# Fitting a nanobody to a DUF2344 protein

The starting design is a 125-residue nanobody whose CDR3 loop, in the model, lies against a strand of its target and reaches across to a helix. The target is a DUF2344 domain-containing protein from unclassified Candidatus Omnitrophota.

Target: MKLEVVFCKKGRLRYISHLDIVRLFQRAVRRSGVNVTLSQGFTPHYKIGFSNALKLGVESEGENSIFSIDGWIGQEEFKKRINEKLPEGVKIISCKKRF

Starting design: QVQLVETGGGLVQTGGSLRLSCKASGRTSSVAAVGWFRQAPGKERDFVAKIVWSTGITTYADSVKGRFTISRDNASNMVYLLMNNLKPEDTAVYYCAAQLFYYPFENDEEDYNYWGQGTQVTVSS

In silico complex, binder last:
């Protein structure tokens, strides 16, 4: 299944790089135990796509991303489990299934 | 729908240069990144280069790094692949492809939603 996710970036975390935000989600997924699909290849990563690259120092009320999930998870359970592993300043504010 | 059309392929001598163009049309505002792939006869389609639409961040396959340059023109919805110091090993059909979501770590074909028809590049010895 795929989940379309809206997340925000605020406070001191608006100053970390785009790559650091990407790494932050990779770590949060790993720590959450959510079964996000792993990419193929020598060094696998969780399959998380972004509609835009995040800009340094700019707060955002809604950034779009997409998570590929192996199997099924409820939208509120996904949001809760990932948010518990995110630092203050980055938060998933909504998610919905994308077919 | 996004439509992609490649132009600029052809025959070129070893050490020569060629510039490929990819014109995007349709719902191009939904495109997050555009990439180039190539397929040599009897081989799998391989990643060449990618550019993020909004930021201009680029990624290259190791085999073309330093020789190829990907760029875009926001006003015309064009993506270019400048290929310098061409080698016979660069002979392939080159495809332009578009991602609706940018994947920072992966260049897998499955992550590209729309594909052009391809343009032939032949590098003679």
């Amino acid at each position: 299944m795929k989940l379309e996710v809206v997340f925000c970036k605020k406070g001191r975390l608006r100053y970390i790089s785009h790559l650091d935000i990407v790494r932050l989600f990779q770590r949060a997924v790993r720590r959450s135990g959510v079964n996000v699909t792993l990419s193929q290849g020598f060094t696998p990563h969780y399959k998380i796509g972004f509609s835009n690259a995040l800009k340094l120092g700019v707060e955002s009320e809604g950034e779009n991303s997409i998570f590929s999930i192996d199997g099924w998870i409820g939208q509120e359970e996904f949001k809760k489990r990932i948010n518990e592993k995110l630092p203050e300043g980055v938060k998933i504010i909504s998610c919905k299934k994308r077919f | 729908q996004v439509q992609l059309v490649e132009t600029g392929g052809g025959l070129v001598q070893t050490g020569g240069s060629l510039r490929l163009s990819c014109k995007a049309s349709g719902r191009t505002s939904s495109v997050a990144a555009v990439g180039w792939f190539r397929q040599a006869p009897g081989k799998e389609r391989d990643f060449v280069a990618k550019i993020v639409w909004s930021t201009g961040i680029t990624t290259y396959a190791d085999s073309v790094k330093g020789r190829f340059t990907i760029s875009r023109d926001n006003a015309s919805n064009m993506v270019y692949l400048l290929m310098n110091n061409l080698k016979p090993e660069d002979t392939a059909v080159y495809y332009c492809a578009a991602q609706l979501f940018y994947y920072p770590f992966e260049n897998d074909e499955e992550d590209y939603n729309y594909w052009g028809q391809g343009t032939q590049v032949t590098v003679s010895s």

Numbering runs sequentially along each chain, with no antibody scheme. The binder's Phe101, Tyr102 and Tyr103 follow the target's Ile48 to Phe50 strand, Pro104 and Phe105 meet the helix around Val22, and the acidic Asp108, Glu110 and Asp111 pair with the target's Lys47. From CDR1, Ala32 touches the target's Ser51.

Every structure and binding effect here comes from a prediction model's assessment, and none is measured. Each step mutates the working design, the best so far, and is compared with it. Mutated residues are always the binder's, in CDR3 unless noted.

## Y102N+Y103V

Problem: Tyr102 forms a backbone hydrogen bond with the target's Phe50, and Tyr103 rests on Ile48 and Gly49. What happens when both rings go?

Solution: The predicted effect is strongly negative, with no reliable placement of the binder. Asparagine could still make the backbone bond, so lost ring packing is the likelier cause.

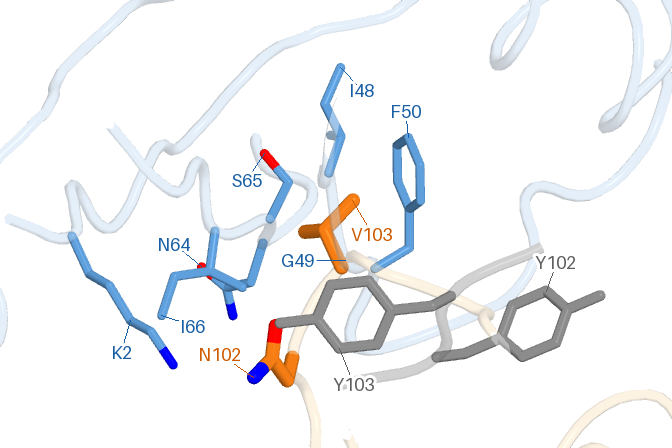
Y102N+Y103V laid onto the earlier pose near the target's Ile48, Gly49 and Phe50, with old side chains gray, new ones orange and target residues blue. In every panel, a dashed line is a polar contact in that particular model; a bond that most other predictions lack is treated as absent in the text.

## Y103T+D108Q

Problem: Tyr103 covers the target's Ile48 and Gly49, while Asp108 forms a salt bridge with Lys47. How do threonine and glutamine compare?

Solution: The modelled interface deteriorates sharply and its arrangement becomes uncertain. A ring and a charge disappear together, and either could matter.

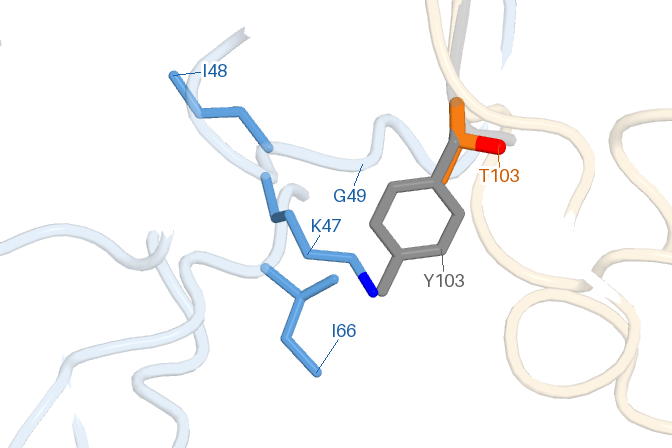
Y103T beside the target's Lys47, Ile48 and Gly49.

## F101A+F105L

Problem: Phe101 contacts the target's Gly49, Phe50, Ser51, Ser65 and Ile66; Phe105 contacts Leu19, Val22, Gln26 and His45. What do smaller nonpolar residues do?

Solution: They are predicted to impair binding severely, leaving no trustworthy pose. Both sites may need a broad side chain to fill them.

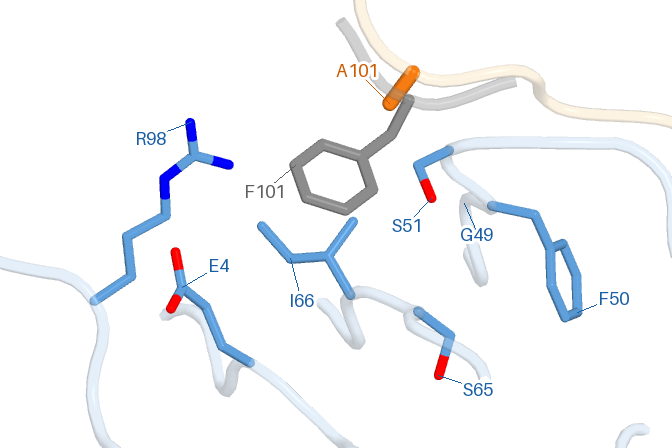
F101A near the target's Gly49, Phe50 and Ile66.

## S54R+T55S+F101E+P104F

Problem: Ser54 and Thr55 in CDR2 graze the target's Ala53, Phe101 lies across the strands, and Pro104 touches Val22 and Phe50. How does this combination fare?

Solution: It is predicted to be very harmful, and the binder finds no clear position. A charge replacing Phe101 is one suspect, but the mutations cannot be separated.

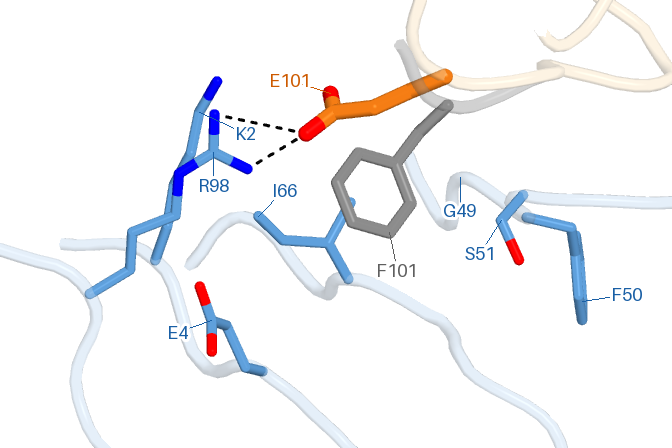
F101E near the target's Glu4, Phe50 and Ile66.

## F101R+P104I

Problem: Phe101 sits by the target's Gly49 and Ile66, and Pro104 by Val22. What follows from arginine and isoleucine?

Solution: The predicted effect is heavily negative, without a dependable pose. Arginine may suit this largely uncharged patch poorly, and removing proline may alter the loop's bend.

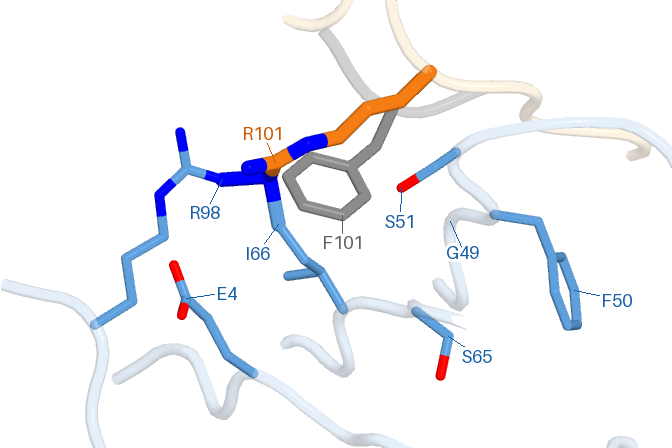
F101R near the target's Glu4, Gly49 and Ile66.

## F101E+Y103H

Problem: Phe101 and Tyr103 both press on the target's strand at Gly49. What if they become glutamate and histidine?

Solution: Binding is predicted to suffer greatly, and no convincing complex emerges. Both replacements are smaller and more polar, probably covering the strand less well.

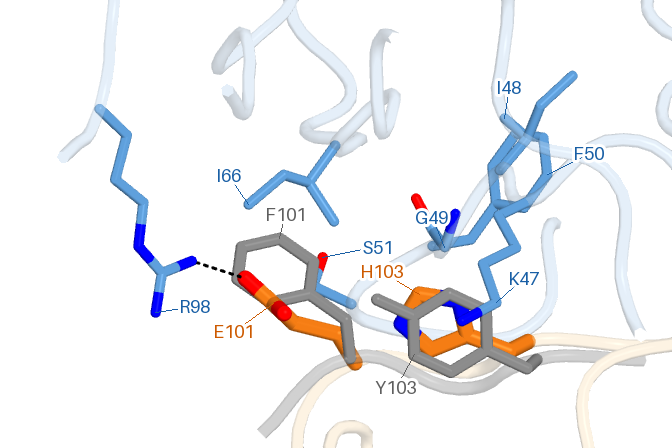
F101E+Y103H around the target's Ile48, Gly49 and Phe50.

## F101Y

Problem: Phe101 spans the target's Gly49 to Ser51, plus Ser65 and Ile66. What does an added hydroxyl do?

Solution: It is predicted to be harmless, with no clear gain. Tyr101 keeps the same partners, suggesting that the ring does the work. The starting design remains the working design.

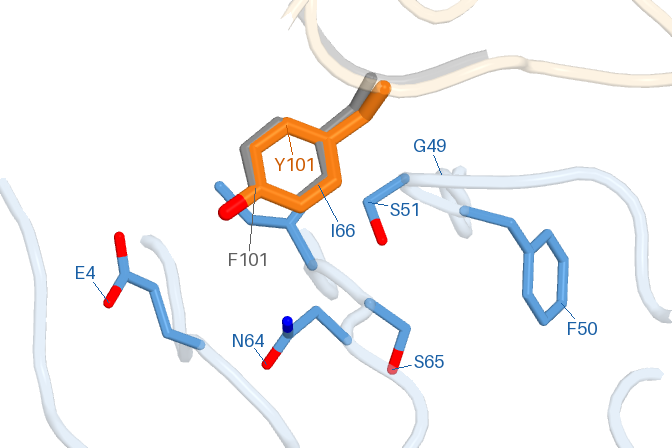
F101Y among the target's Gly49, Phe50, Ser65 and Ile66.

## P104D+E106D

Problem: Pro104 touches the target's Val22 and Phe50, and Glu106 hydrogen-bonds to Ser39. What comes of aspartate at both positions?

Solution: The modelled interface improves, and both mutations enter the working design. Asp104 hydrogen-bonds to the target's His18 and touches Leu19. Asp106 stays against Ser39, trading that hydrogen bond for a salt bridge with Lys47. The binder's Tyr102 also gains a hydrogen bond to His18 and packing against Phe50 and Asn52. Short acidic side chains seem well matched to the histidine and lysine, though neither mutation is isolated.

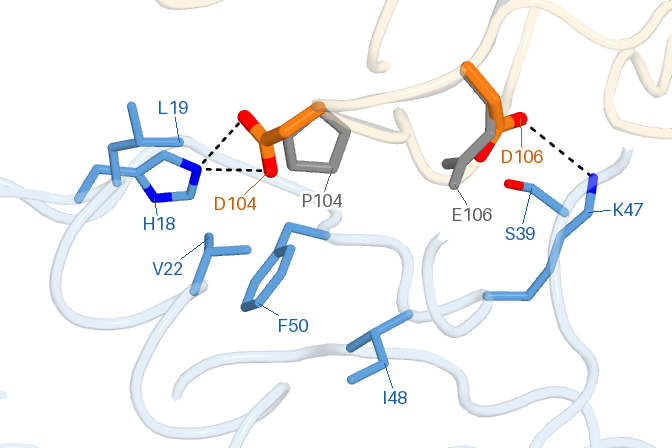
P104D+E106D with the target's His18, Leu19, Ser39 and Lys47.

## D108M+D111N

Problem: Asp108 and Asp111 each form a salt bridge with the target's Lys47. How do neutral replacements behave?

Solution: The predicted effect is negative. Met108 merely brushes the target's Gln40, Asn111 makes only a hydrogen bond to Lys47, and the binder's Phe105 loses Gln26. Less charge around the lysine is the likely cost.

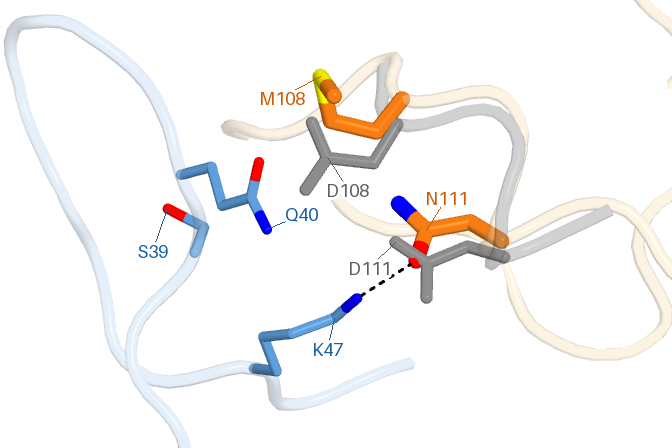
D108M+D111N near the target's Ser39, Gln40 and Lys47.

## F101Y+Y103P+D104P+D106S

Problem: Phe101 and Tyr103 cover the target's strand, Asp104 bonds to His18, and Asp106 pairs with Lys47. What is the result of changing them together?

Solution: The modelled interface deteriorates drastically, and no pose is credible. Tyr101 and Pro104 have each been accommodated before, so suspicion falls on the lost charge at 106 and especially on Pro103, which removes an aromatic ring and constrains the backbone.

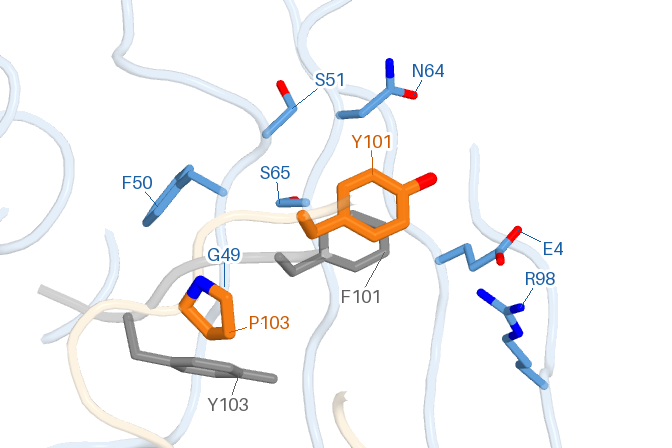
F101Y+Y103P near the target's Gly49, Phe50 and Ser51.

## L100A+Y103R+D104T+D106T

Problem: Leu100 skims the target's Phe50 and Ser51, Tyr103 lies along Lys47 to Gly49, and Asp104 and Asp106 engage His18 and Lys47. How does this set compare?

Solution: It is predicted to impair binding badly, with the placement unresolved. Swapping a ring for arginine while removing acids may be unfavorable so close to the target's lysine.

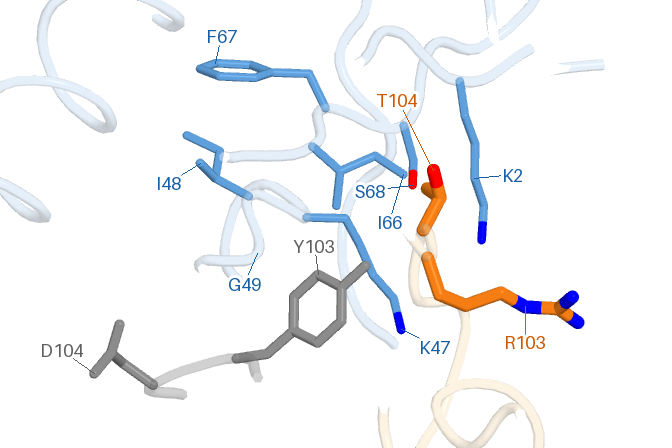
Y103R+D104T laid onto the earlier pose, with the target's Lys47, Ile48, Gly49 and Ile66.

## F101Y

Problem: In the working design, Phe101 also reaches the target's Asn64. What does tyrosine do in this setting?

Solution: The predicted effect is neutral, and the mutation is not kept. Tyr101 holds the other contacts but loses Asn64, while the binder's Asp108 gains packing and a hydrogen bond to the backbone of Gln40.

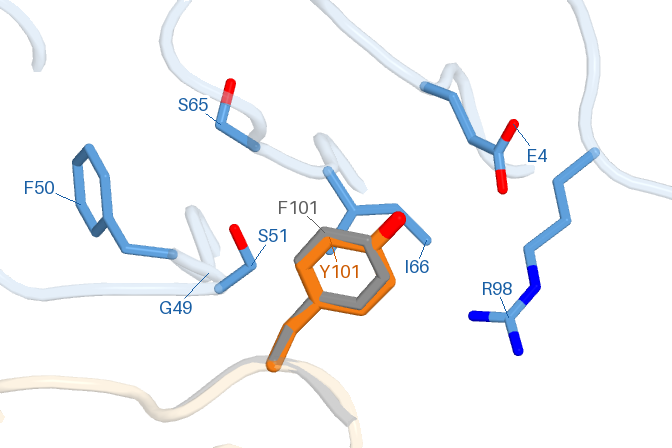
F101Y beside the target's Gly49, Phe50, Ser65 and Ile66.

## Y103I

Problem: Tyr103 lies on the target's Lys47, Ile48 and Gly49. What happens with isoleucine?

Solution: This mutation alone is predicted to be very harmful, leaving no reliable pose. Hydrophobicity is apparently not enough. Glycine has no side chain, so a broad, flat tyrosine can probably settle onto the strand there in a way that none of the replacements tried can.

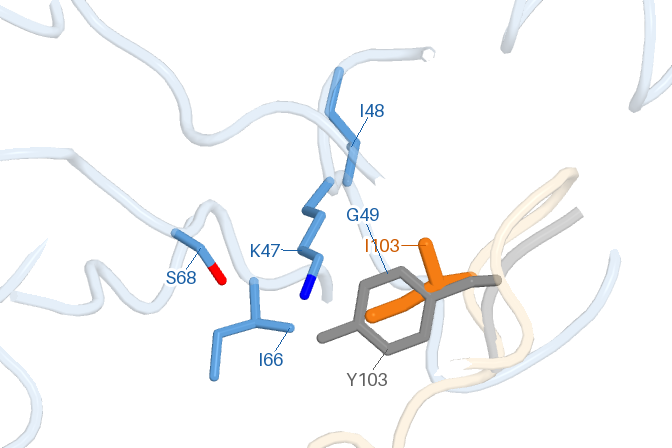
Y103I near the target's Lys47, Ile48 and Gly49.

## Y102F

Problem: Tyr102 hydrogen-bonds to the target's His18, touches Phe50 and Asn52, and pairs with Phe50's backbone. What does removing its hydroxyl do?

Solution: The mutation is predicted to be helpful and joins the working design. Phe102 keeps the backbone bond and nestles against the target's His18, Phe50, Ser51, Asn52 and Ala53. The ring may seat better without a hydroxyl to accommodate. Elsewhere, the binder's Asp108 gains packing and a hydrogen bond with Gln40, while Asp106 loses its salt bridge.

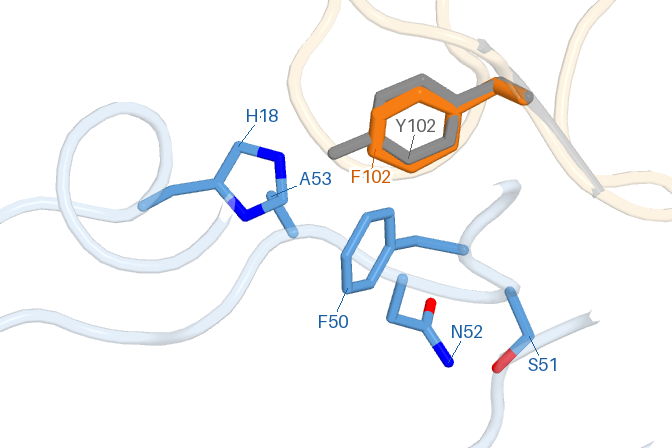
Y102F among the target's His18, Phe50, Asn52 and Ala53.

## D106N

Problem: Asp106 now simply rests on the target's Ser39. What changes when it becomes an amide?

Solution: Predicted binding is about the same, so Asp106 stays. Asn106 also rests on Ser39, and the charge may matter little while other acids attend to Lys47.

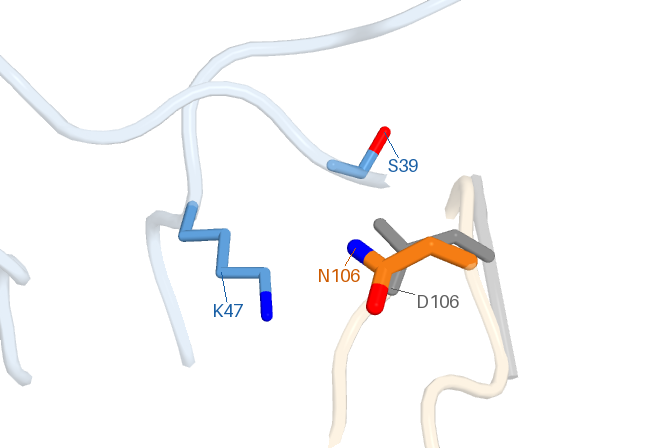
D106N near the target's Ser39 and Lys47.

## T55S+F101Y

Problem: Thr55 in CDR2 lightly touches the target's Ala53, and Phe101 covers its strand patch, including Asn64. How do serine and tyrosine fare together?

Solution: The pair is predicted to improve binding and is carried forward. Ser55 still only grazes Ala53, and Tyr101 loses Asn64. The binder's Ser54 gains contact with the target's Asn52, while Asp108 loses its packing on Gln40. A smaller residue at 55 may let CDR2 approach more closely, but T55S is untested alone and the contacts explain little.

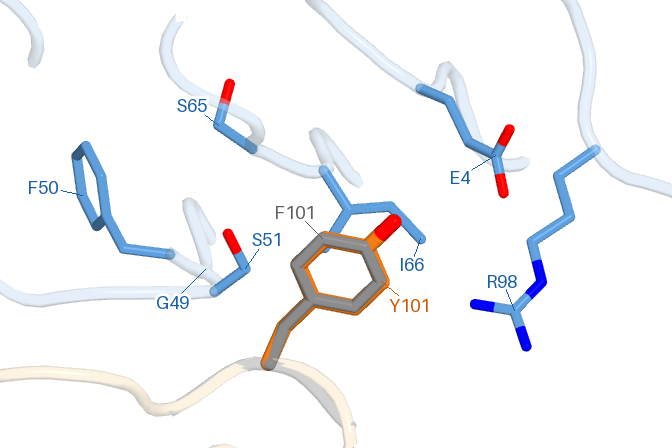
F101Y with the target's Gly49, Phe50, Ser51 and Ile66.

## I57S+L100P

Problem: Ile57 in CDR2 has no lasting target contact, and Leu100 skims the target's Ser51 and Arg98. What do serine and proline bring?

Solution: The modelled interface rates about the same, and neither is adopted. Ser57 makes no steady contact, and Pro100 brushes Phe50 and Ser51. The binder's Phe102 loses Ser51 and Glu110 loses its salt bridge to Lys47, suggesting that both contacts are dispensable here.

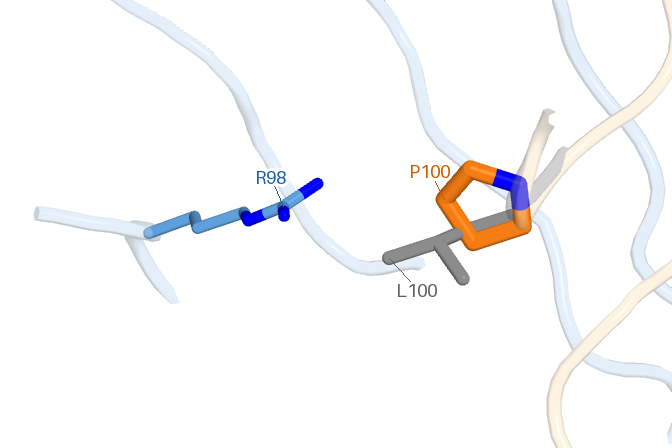
L100P with the target's Arg98.

## W53R+I57S+Q99D+N113Q

Problem: Trp53 and Ile57 in CDR2, and Gln99 and Asn113 in CDR3, have no consistent contact with the target. What comes of mutating them?

Solution: The predicted effect is positive, and all are kept. Gln113 hydrogen-bonds to the target's Arg98, plausibly because it is longer than asparagine. Arg53 grazes Ser51 and Asn52, Ser57 and Asp99 make no steady contact, and the binder's Asp108 regains packing on Gln40. No single mutation can take the credit.

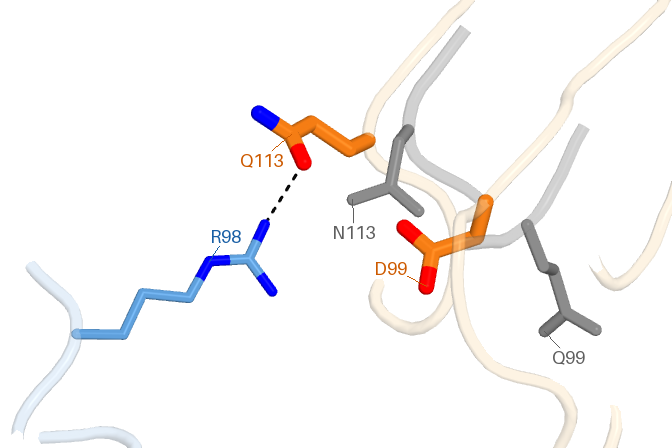
Q99D+N113Q with the target's Arg98.

## The resulting design

The best design carries W53R+T55S+I57S+Q99D+F101Y+Y102F+P104D+E106D+N113Q. It is predicted to bind far better than the start, with a confidently modelled interface.

Final design: QVQLVETGGGLVQTGGSLRLSCKASGRTSSVAAVGWFRQAPGKERDFVAKIVRSSGSTTYADSVKGRFTISRDNASNMVYLLMNNLKPEDTAVYYCAADLYFYDFDNDEEDYQYWGQGTQVTVSS

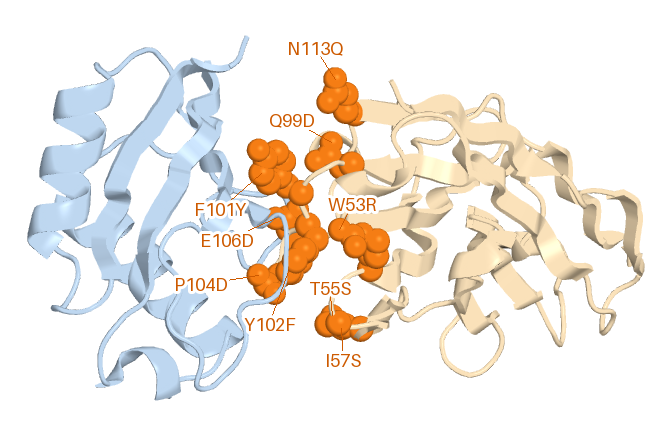
The final complex, with the target pale blue, the binder pale orange and side chains that differ from the start as orange spheres.

## What this target wants

The predictions favor a run of aromatic residues along the target's Ile48 to Phe50 strand. That means phenylalanine or tyrosine at binder position 101, phenylalanine at 102 with its backbone bonded to Phe50, and tyrosine at 103. Phe105 covers the target's Leu19, Val22, Gln26 and His45, though it is never changed alone.

Around these rings, they favor acidic and polar side chains: Asp104 facing the target's His18, and Asp108 and Asp111 paired with Lys47. Asp106 also bridges to Lys47 in the final model, but asparagine is tolerated there. At the rim, the binder's Ser54 reaches Asn52 and Ala53, Glu110 reaches Gln40, and Gln113 reaches Arg98.

The predictions argue most directly against replacing Tyr103. They also disfavor neutralizing 108 and 111 together and, on the evidence of combined mutations only, small or charged residues at 101.